The target was a DUF2267 domain-containing protein from Halobacteria.

Target sequence: MTMLVDAVRRHAEYESDEEARDAVEAVLAALDRRIAKGEVQDLVEALPQKWEVPDREEVPEEATPLDQDEFVEYVAERAGVDRERAYDYVESVFGGMADVAPEEFDRAATQFSPDYERLLVDVDIEVSLE

Starting nanobody, numbered sequentially along the chain: EVQLVESGGGTVQPGGSLRLSCEVSGTDIRILASGWDRQAPGKQRELVATISLIGLKIYADSVKGRFAISRDKDKNTVYLEMNNLKPEDTAVYYCDVETRNDRTGEVYHSWGQGTQVTVSS

Co-folded model of the target and the binder:
Amino acid sequence: MTMLVDAVRRHAEYESDEEARDAVEAVLAALDRRIAKGEVQDLVEALPQKWEVPDREEVPEEATPLDQDEFVEYVAERAGVDRERAYDYVESVFGGMADVAPEEFDRAATQFSPDYERLLVDVDIEVSLE
Amino acid sequence: EVQLVESGGGTVQPGGSLRLSCEVSGTDIRILASGWDRQAPGKQRELVATISLIGLKIYADSVKGRFAISRDKDKNTVYLEMNNLKPEDTAVYYCDVETRNDRTGEVYHSWGQGTQVTVSS
């Protein structure tokens, strides 16, 4: 059993579980702005333990086509960190989500533009069709 | 708008190996998933293997452990290494890709012309 916070902390250095949780919440809010809310909900429901998208009703109903830089800046603003740290947050949260919910994260990732490539690290996971 | 160039099929004896290739090209495309379907005479087309955007590899149970899918992102090429081939692997193998046109946002599903693989003594 792998918790999301544990997976996230394997992808970057965090001072505490609390900081890693804050990173997850900031990235979820950015995802809710950037991709279809149904895909965000499917992803959240596939994560171990319960997560909720913060302040969901304050986010526009239709997705905003943020580029990678704008996405990272949104995370920086929500988390109260500088841009370099926000980049670490995004990279590690994406990595953690891919580790624990690969199928759902893959579907969400198909909505990103190509400039996101550097934030997406390939997983080493094989599954069977049943 | 999307073009697929398939290669690598042929005839081998049981236990033999083959490697299929599929090079994907087109303007303003991004590969979301790529892989192989197959269709044997008198049977329905079935998925063999797929590699997703984030590298998740998905195999049919019948080929798991014998086939290996991989890709070269720089060349937009997907490969299927087929080992320990059996007569029941005899089929036409179709490159099967899902792409997005990054300019329009449209998603396309494309199949190649097919490559015959025959496993017989």
């Amino acid at each position: 059993m792998t918790m999301l916070v544990d997976a996230v902390r394997r992808h970057a250095e965090y001072e505490s579980d609390e900081e890693a949780r804050d990173a997850v919440e900031a990235v979820l809010a950015a995802l809710d702005r950037r991709i279809a809310k149904g895909e965000v909900q499917d992803l959240v429901e596939a994560l171990p333990q319960k997560w909720e998208v913060p302040d969901r009703e304050e986010v526009p109903e239709e997705a905003t086509p943020l580029d990678q830089d704008e996405f990272v800046e949104y995370v920086a603003e929500r988390a109260g960190v500088d841009r370099e740290r926000a980049y670490d947050y995004v990279e590690s949260v994406f990595g953690g989500m891919a580790d624990v919910a690969p199928e759902e994260f893959d579907r969400a990732a198909t909505q990103f533009s190509p400039d996101y490539e550097r934030l997406l690290v390939d997983v080493d996971i094989e599954v069977s069709l049943e | 708008e999307v073009q697929l160039v398939e290669s690598g099929g042929g005839t081998v004896q049981p236990g033999g190996s083959l490697r299929l290739s599929c090079e994907v090209s087109g303007t303003d495309i991004r590969i979301l998933a790529s892989g192989w379907d197959r269709q044997a005479p008198g049977k329905q087309r079935e998925l063999v293997a797929t590699i997703s955007l984030i590298g998740l590899k998905i195999y049919a149970d019948s080929v798991k452990g014998r086939f290996a899918i991989s890709r070269d992102k720089d060349k937009n090429t997907v490969y299927l290494e087929m080992n320990n081939l059996k007569p029941e692997d005899t089929a036409v193998y179709y490159c099967d890709v899902e792409t997005r046109n990054d300019r329009t946002g449209e998603v396309y599903h494309s199949w190649g012309q097919g490559t015959q693989v025959t496993v017989s003594s």

Every structure and binding effect described here was computed, and none was measured.

The first variant carried Y59D in the binder's CDR2, and the predicted effect was strongly negative. Y59 had rested against target E126 while its backbone hydrogen-bonded to the backbone of V127 and L129. The aspartate variant could not be placed reliably on the target. A carboxylate next to E126 would probably be repelled, which could have disturbed the backbone pairing too.

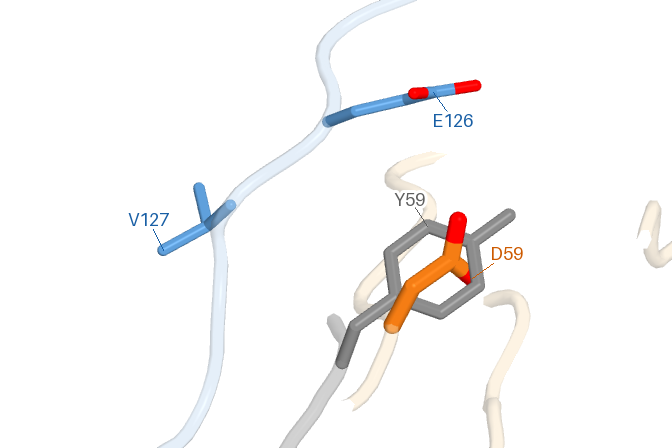
Y59D near target E126 and V127, with the old side chain in gray, the new one in orange and target residues in blue. Throughout, dashed lines are the polar contacts of just the one model drawn; a bond that most other predictions lack is treated as absent in the text.

I54L, also in CDR2, scored far below the starting design. I54 had nestled among target P102, F105, D106 and V123, with its backbone hydrogen-bonded to D106 and V123. Leucine gave no dependable model of the complex. Since the two side chains match in size and are both hydrophobic, the likely issue was shape, as isoleucine branches closer to the backbone.

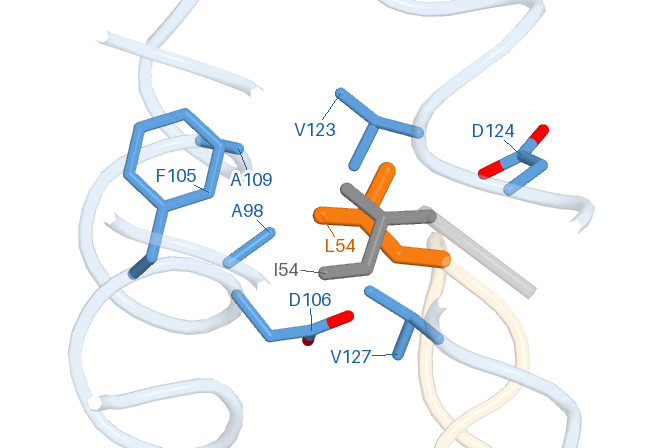
I54L among target residues including F105, D106, A109 and V123.

With S52D, the modelled interaction got much weaker. This CDR2 serine had formed a hydrogen bond with target D106, and after the edit no convincing binding mode emerged. Putting an acid directly opposite another acid presumably turned a favorable contact into a repulsive one.

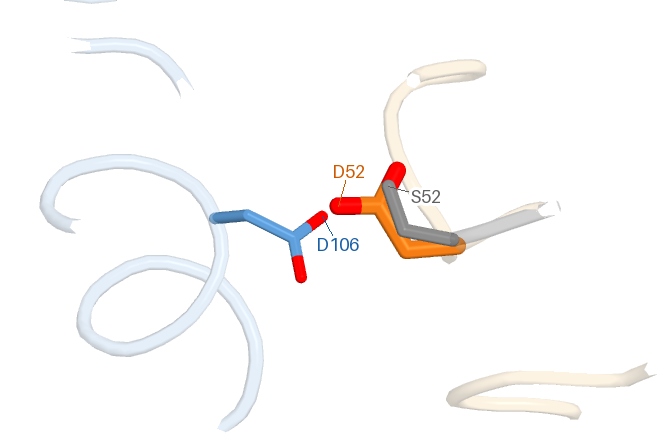
S52D beside target D106, with the variant superimposed on the earlier design's pose.

The next edit, I54F, was predicted to be highly deleterious. The ring kept the position hydrophobic, but isoleucine's fit against target F105 and V123 gave way to an uncertain placement. Taken with the leucine result, this suggested that the site selected for a particular shape and that extra nonpolar bulk was no substitute.

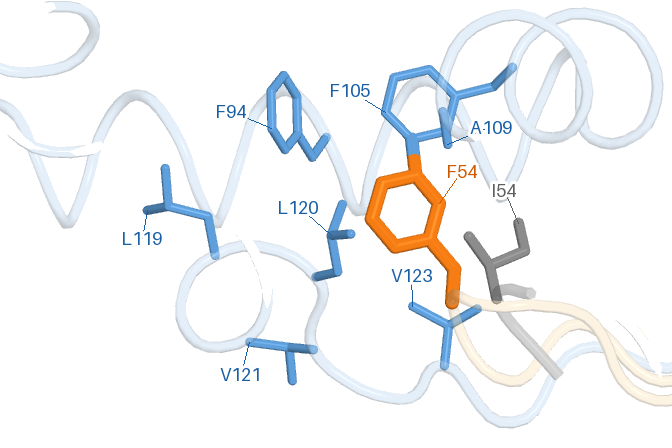
I54F with surrounding target residues, including F94, F105, L119 and V123.

K57G was expected to hurt badly. In CDR2, K57 had paired its backbone with target I125 and V127, as neighboring strands do in a sheet, and had lain against E126. The glycine variant yielded no trustworthy complex. Glycine can make the same backbone bonds, but its flexibility and the loss of a positive side chain near E126 may have made that pairing harder to hold.

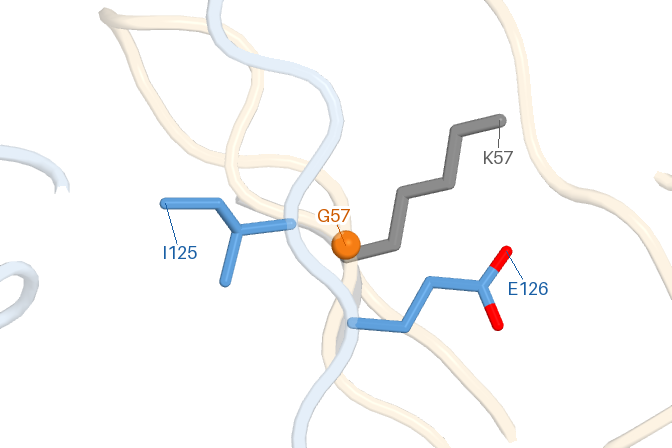
K57G alongside target I125 and E126.

In CDR3, R100S was predicted to be neutral, and the starting design remained the running best. The arginine had hydrogen-bonded to the backbone of target T110 and leaned on Q111, whereas serine made no persistent contact. Those interactions apparently contributed little on balance, perhaps because immobilizing a long, well-solvated side chain costs about as much as it returns.

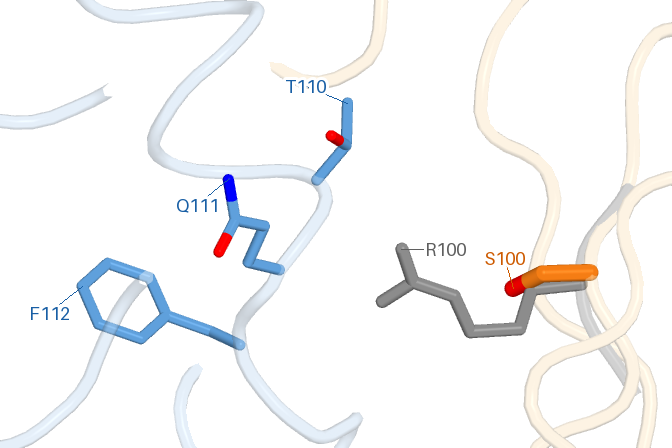
R100S near target T110, Q111 and F112.

Y59M scored above the starting design and became the running best. Like tyrosine, methionine lay against target E126 and kept the backbone hydrogen bonds to V127 and L129, so the contacts alone did not explain the gain. Possibly a flexible, uncharged chain settled along the target strand more easily than a rigid ring, without the repulsion suspected for aspartate.

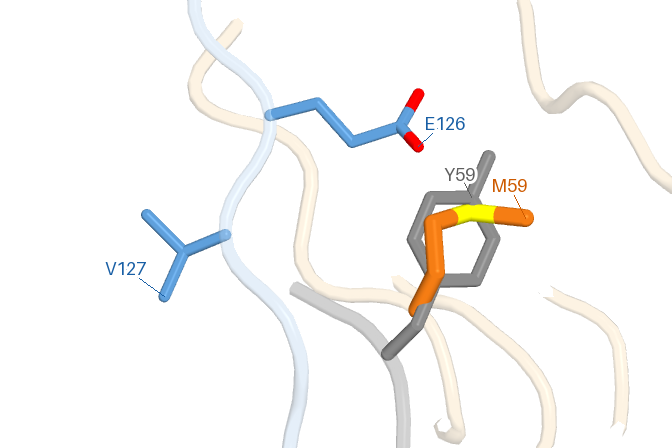
Y59M next to target E126 and V127.

Adding S52L to the Y59M design made the modelled interaction stronger, and the edit was carried forward. Serine's hydrogen bond to target D106 was replaced by leucine packing against the same residue. An exposed hydrogen bond competes with water, so covering more surface may have been worth more. D106 also had partners in the binder backbone at 53 and 54, which could explain why it accepted a nonpolar neighbor, though not an acidic one.

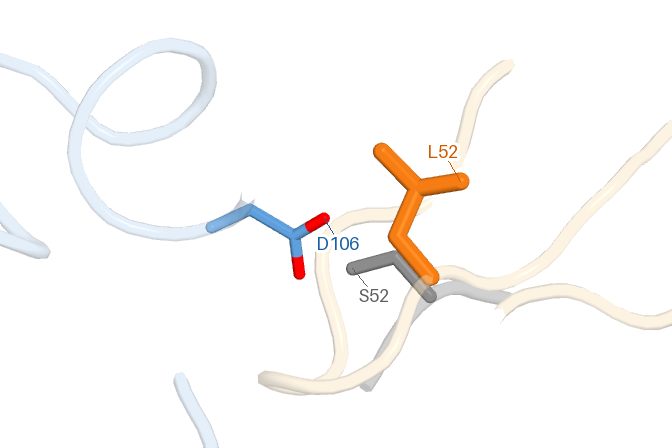
S52L shown with target D106.

On the S52L/Y59M background, L53D had a strongly negative predicted effect. L53 in CDR2 had covered target A109 and T110 while its backbone bonded to D106. With aspartate, the binder's position became uncertain. The edit likely removed useful nonpolar contact with the target helix and also brought a negative charge close to D106.

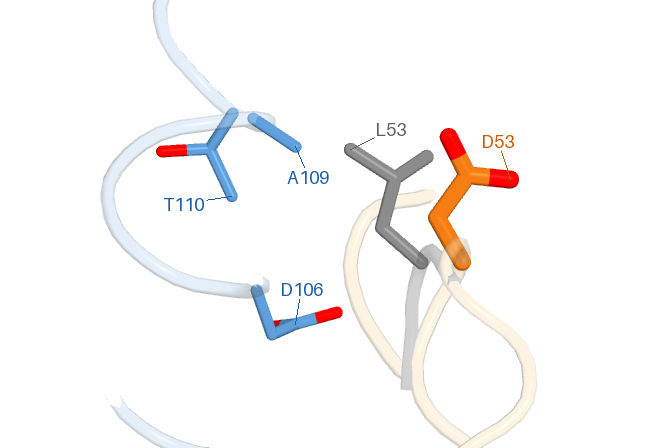
L53D overlaid on the earlier design's pose, with target D106, A109 and T110.

K57Y scored far below the running best. Lysine's arrangement along target I125, E126 and V127 had no reliable counterpart in the variant. Tyrosine generally suits strands, so backbone flexibility could not account for both this result and the glycine one. Both edits removed a positive charge beside an acidic stretch of the target, which was the simpler shared explanation.

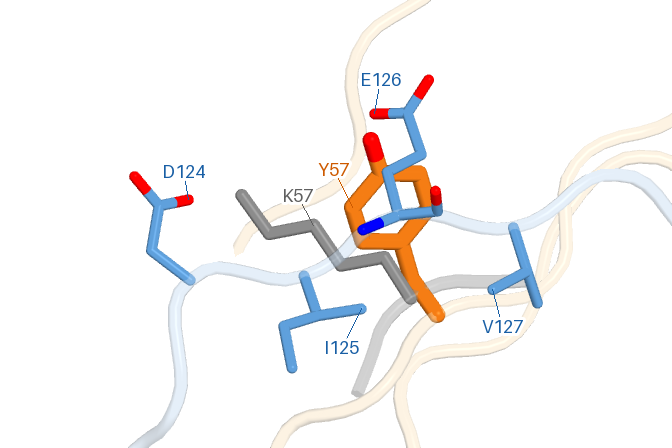
K57Y placed on the earlier design's pose, beside target D124, I125, E126 and V127.

I58L was predicted to be beneficial, and it joined S52L/Y59M in the running best. This CDR2 residue touched target V127 and L129 both before and after the edit, while nearby binder L56 gained a contact with V127. Moving the branch point may have let the neighboring side chains fit more closely around the target strand. The same swap had been very unfavorable in the model at 54, so how conservative it was depended on its surroundings.

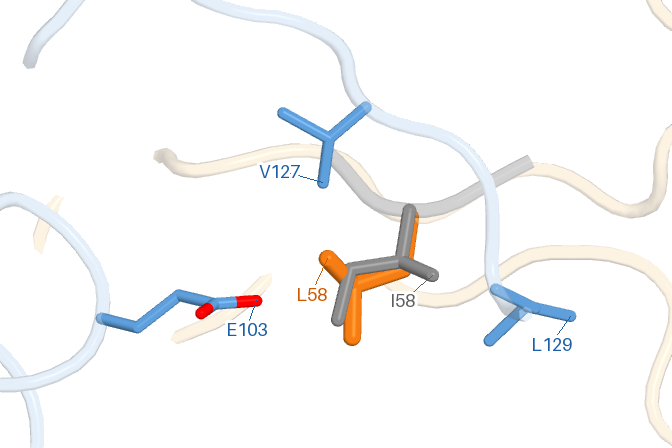
I58L with target E103, V127 and L129.

The modelled interaction got weaker with M59A, so methionine stayed. Alanine still touched target E126 and preserved the backbone bonds to V127 and L129. With the partners unchanged, the difference probably lay in the extent of contact, since a methyl group covers much less of the target than a methionine side chain does.

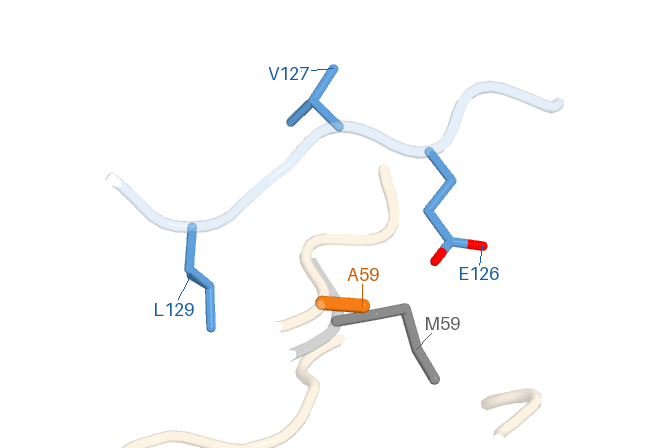
M59A near target E126, V127 and L129.

L53P was expected to hurt severely. Leucine had supplied both a backbone hydrogen bond to target D106 and contact with A109 and T110, and the proline variant found no well-defined position on the target. Proline lacks an amide hydrogen and restricts the backbone, so it may have broken that bond and bent the loop. Like aspartate, it also gave up leucine's nonpolar reach toward the helix.

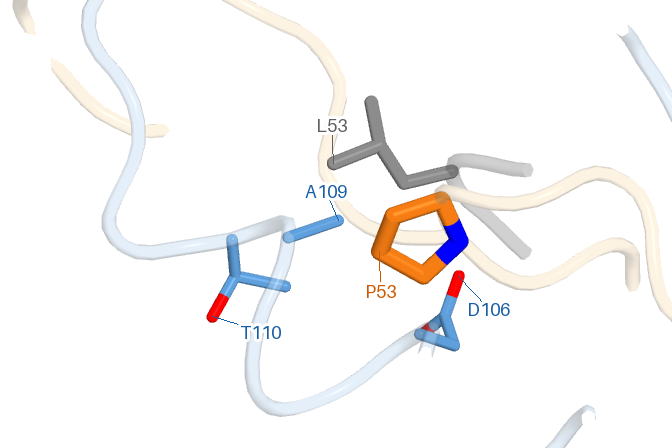
L53P superimposed on the earlier design's pose, with target D106, A109 and T110.

For L56V in CDR2, the predicted effect was negative. Leucine had bridged target P102 and E103 on the helix and I125 and V127 on the strand, but the shorter valine reached only P102. Binder I54 also lost its contact with P102. A new salt bridge from binder K57 to target D124 and a contact from binder L58 to target E103 did not compensate, suggesting that filling the space between helix and strand mattered more.

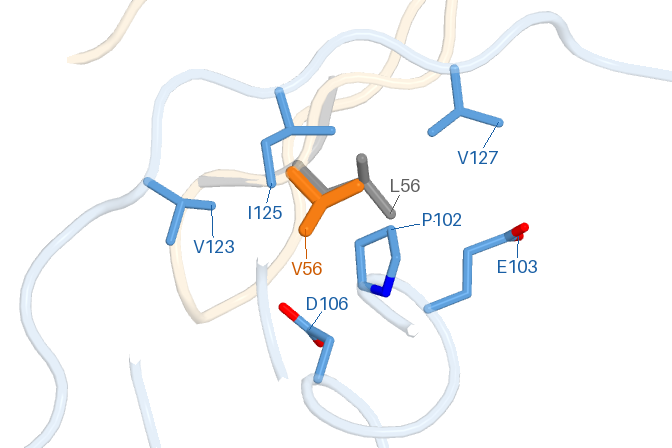
L56V among target residues including P102, E103, I125 and V127.

At the same position, L56E was predicted to be strongly deleterious. No credible complex replaced the one in which leucine had spanned helix and strand. Glutamate had the length that valine lacked, but it would have set a charge against hydrophobic target I125 and V127 and close to acidic E103. The position seemed to need both reach and nonpolar character.

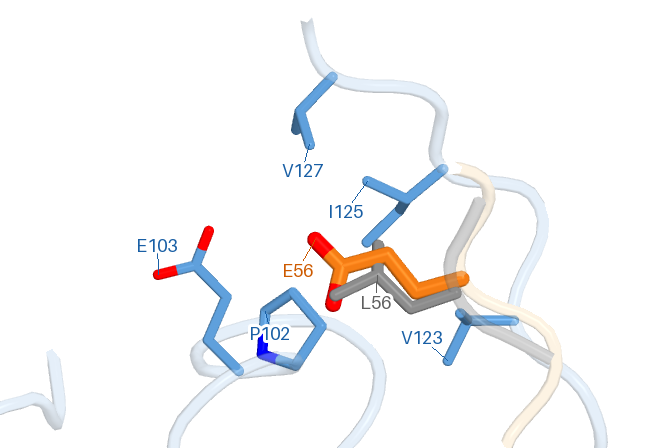
L56E with target P102, E103, V123, I125 and V127.

L32F in CDR1 scored about level with the running best and was not kept. Leucine and phenylalanine each rested against target T110, and the larger ring found no further partner. This part of the interface appeared to tolerate added bulk without rewarding it.

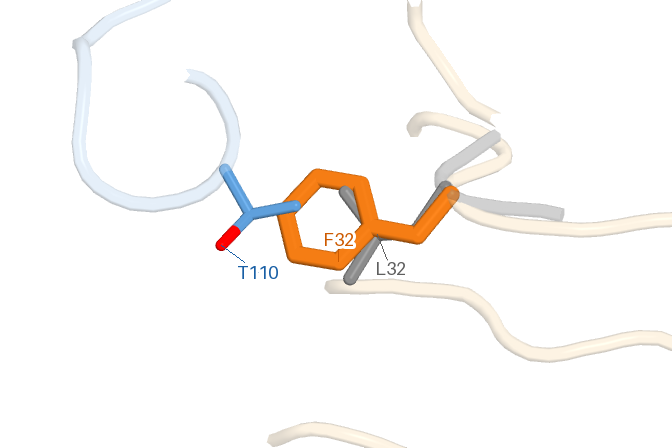
L32F beside target T110.

The best design overall carried S52L/I58L/Y59M. It scored far above the starting nanobody, and its interface was predicted with confidence.

Its sequence: EVQLVESGGGTVQPGGSLRLSCEVSGTDIRILASGWDRQAPGKQRELVATILLIGLKLMADSVKGRFAISRDKDKNTVYLEMNNLKPEDTAVYYCDVETRNDRTGEVYHSWGQGTQVTVSS

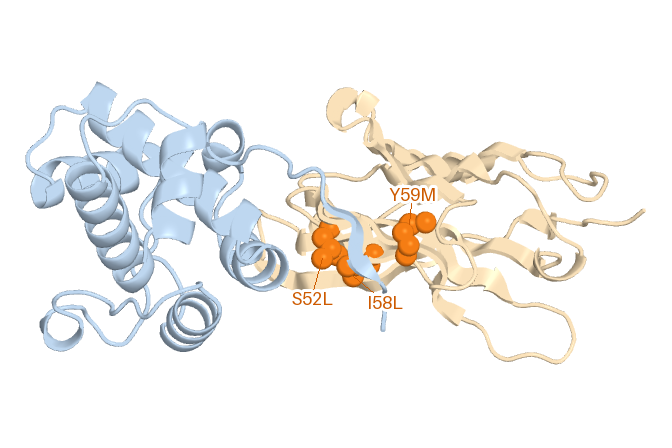
The whole final complex, with the target in pale blue, the binder in pale orange and the S52L/I58L/Y59M side chains as orange spheres.

The predictions favored a binder whose CDR2 carried the interface, pairing its backbone at 57 and 59 with target I125, V127 and L129 and presenting backbone groups at 53 and 54 to D106. Around those bonds they preferred carefully shaped nonpolar side chains: leucine at 52 against target D106, leucine at 53 over A109 and T110, isoleucine at 54 against F105 and V123, leucine at 56 between helix and strand, and leucine at 58 on V127 and L129. Beside target E126, lysine did best of the residues tried at 57, and methionine at 59. Binder R71 and K73 formed salt bridges with target D122 but were never varied, while positions 32 and 100 were indifferent to the one edit each received.

The clearest thing the predictions disfavored was negative charge in CDR2 facing this acidic surface, whether at 52, 53, 56 or 59. They also argued against proline at 53, glycine or tyrosine at 57, shorter side chains at 56 and 59, and replacing I54 with leucine or phenylalanine, even though both are hydrophobic.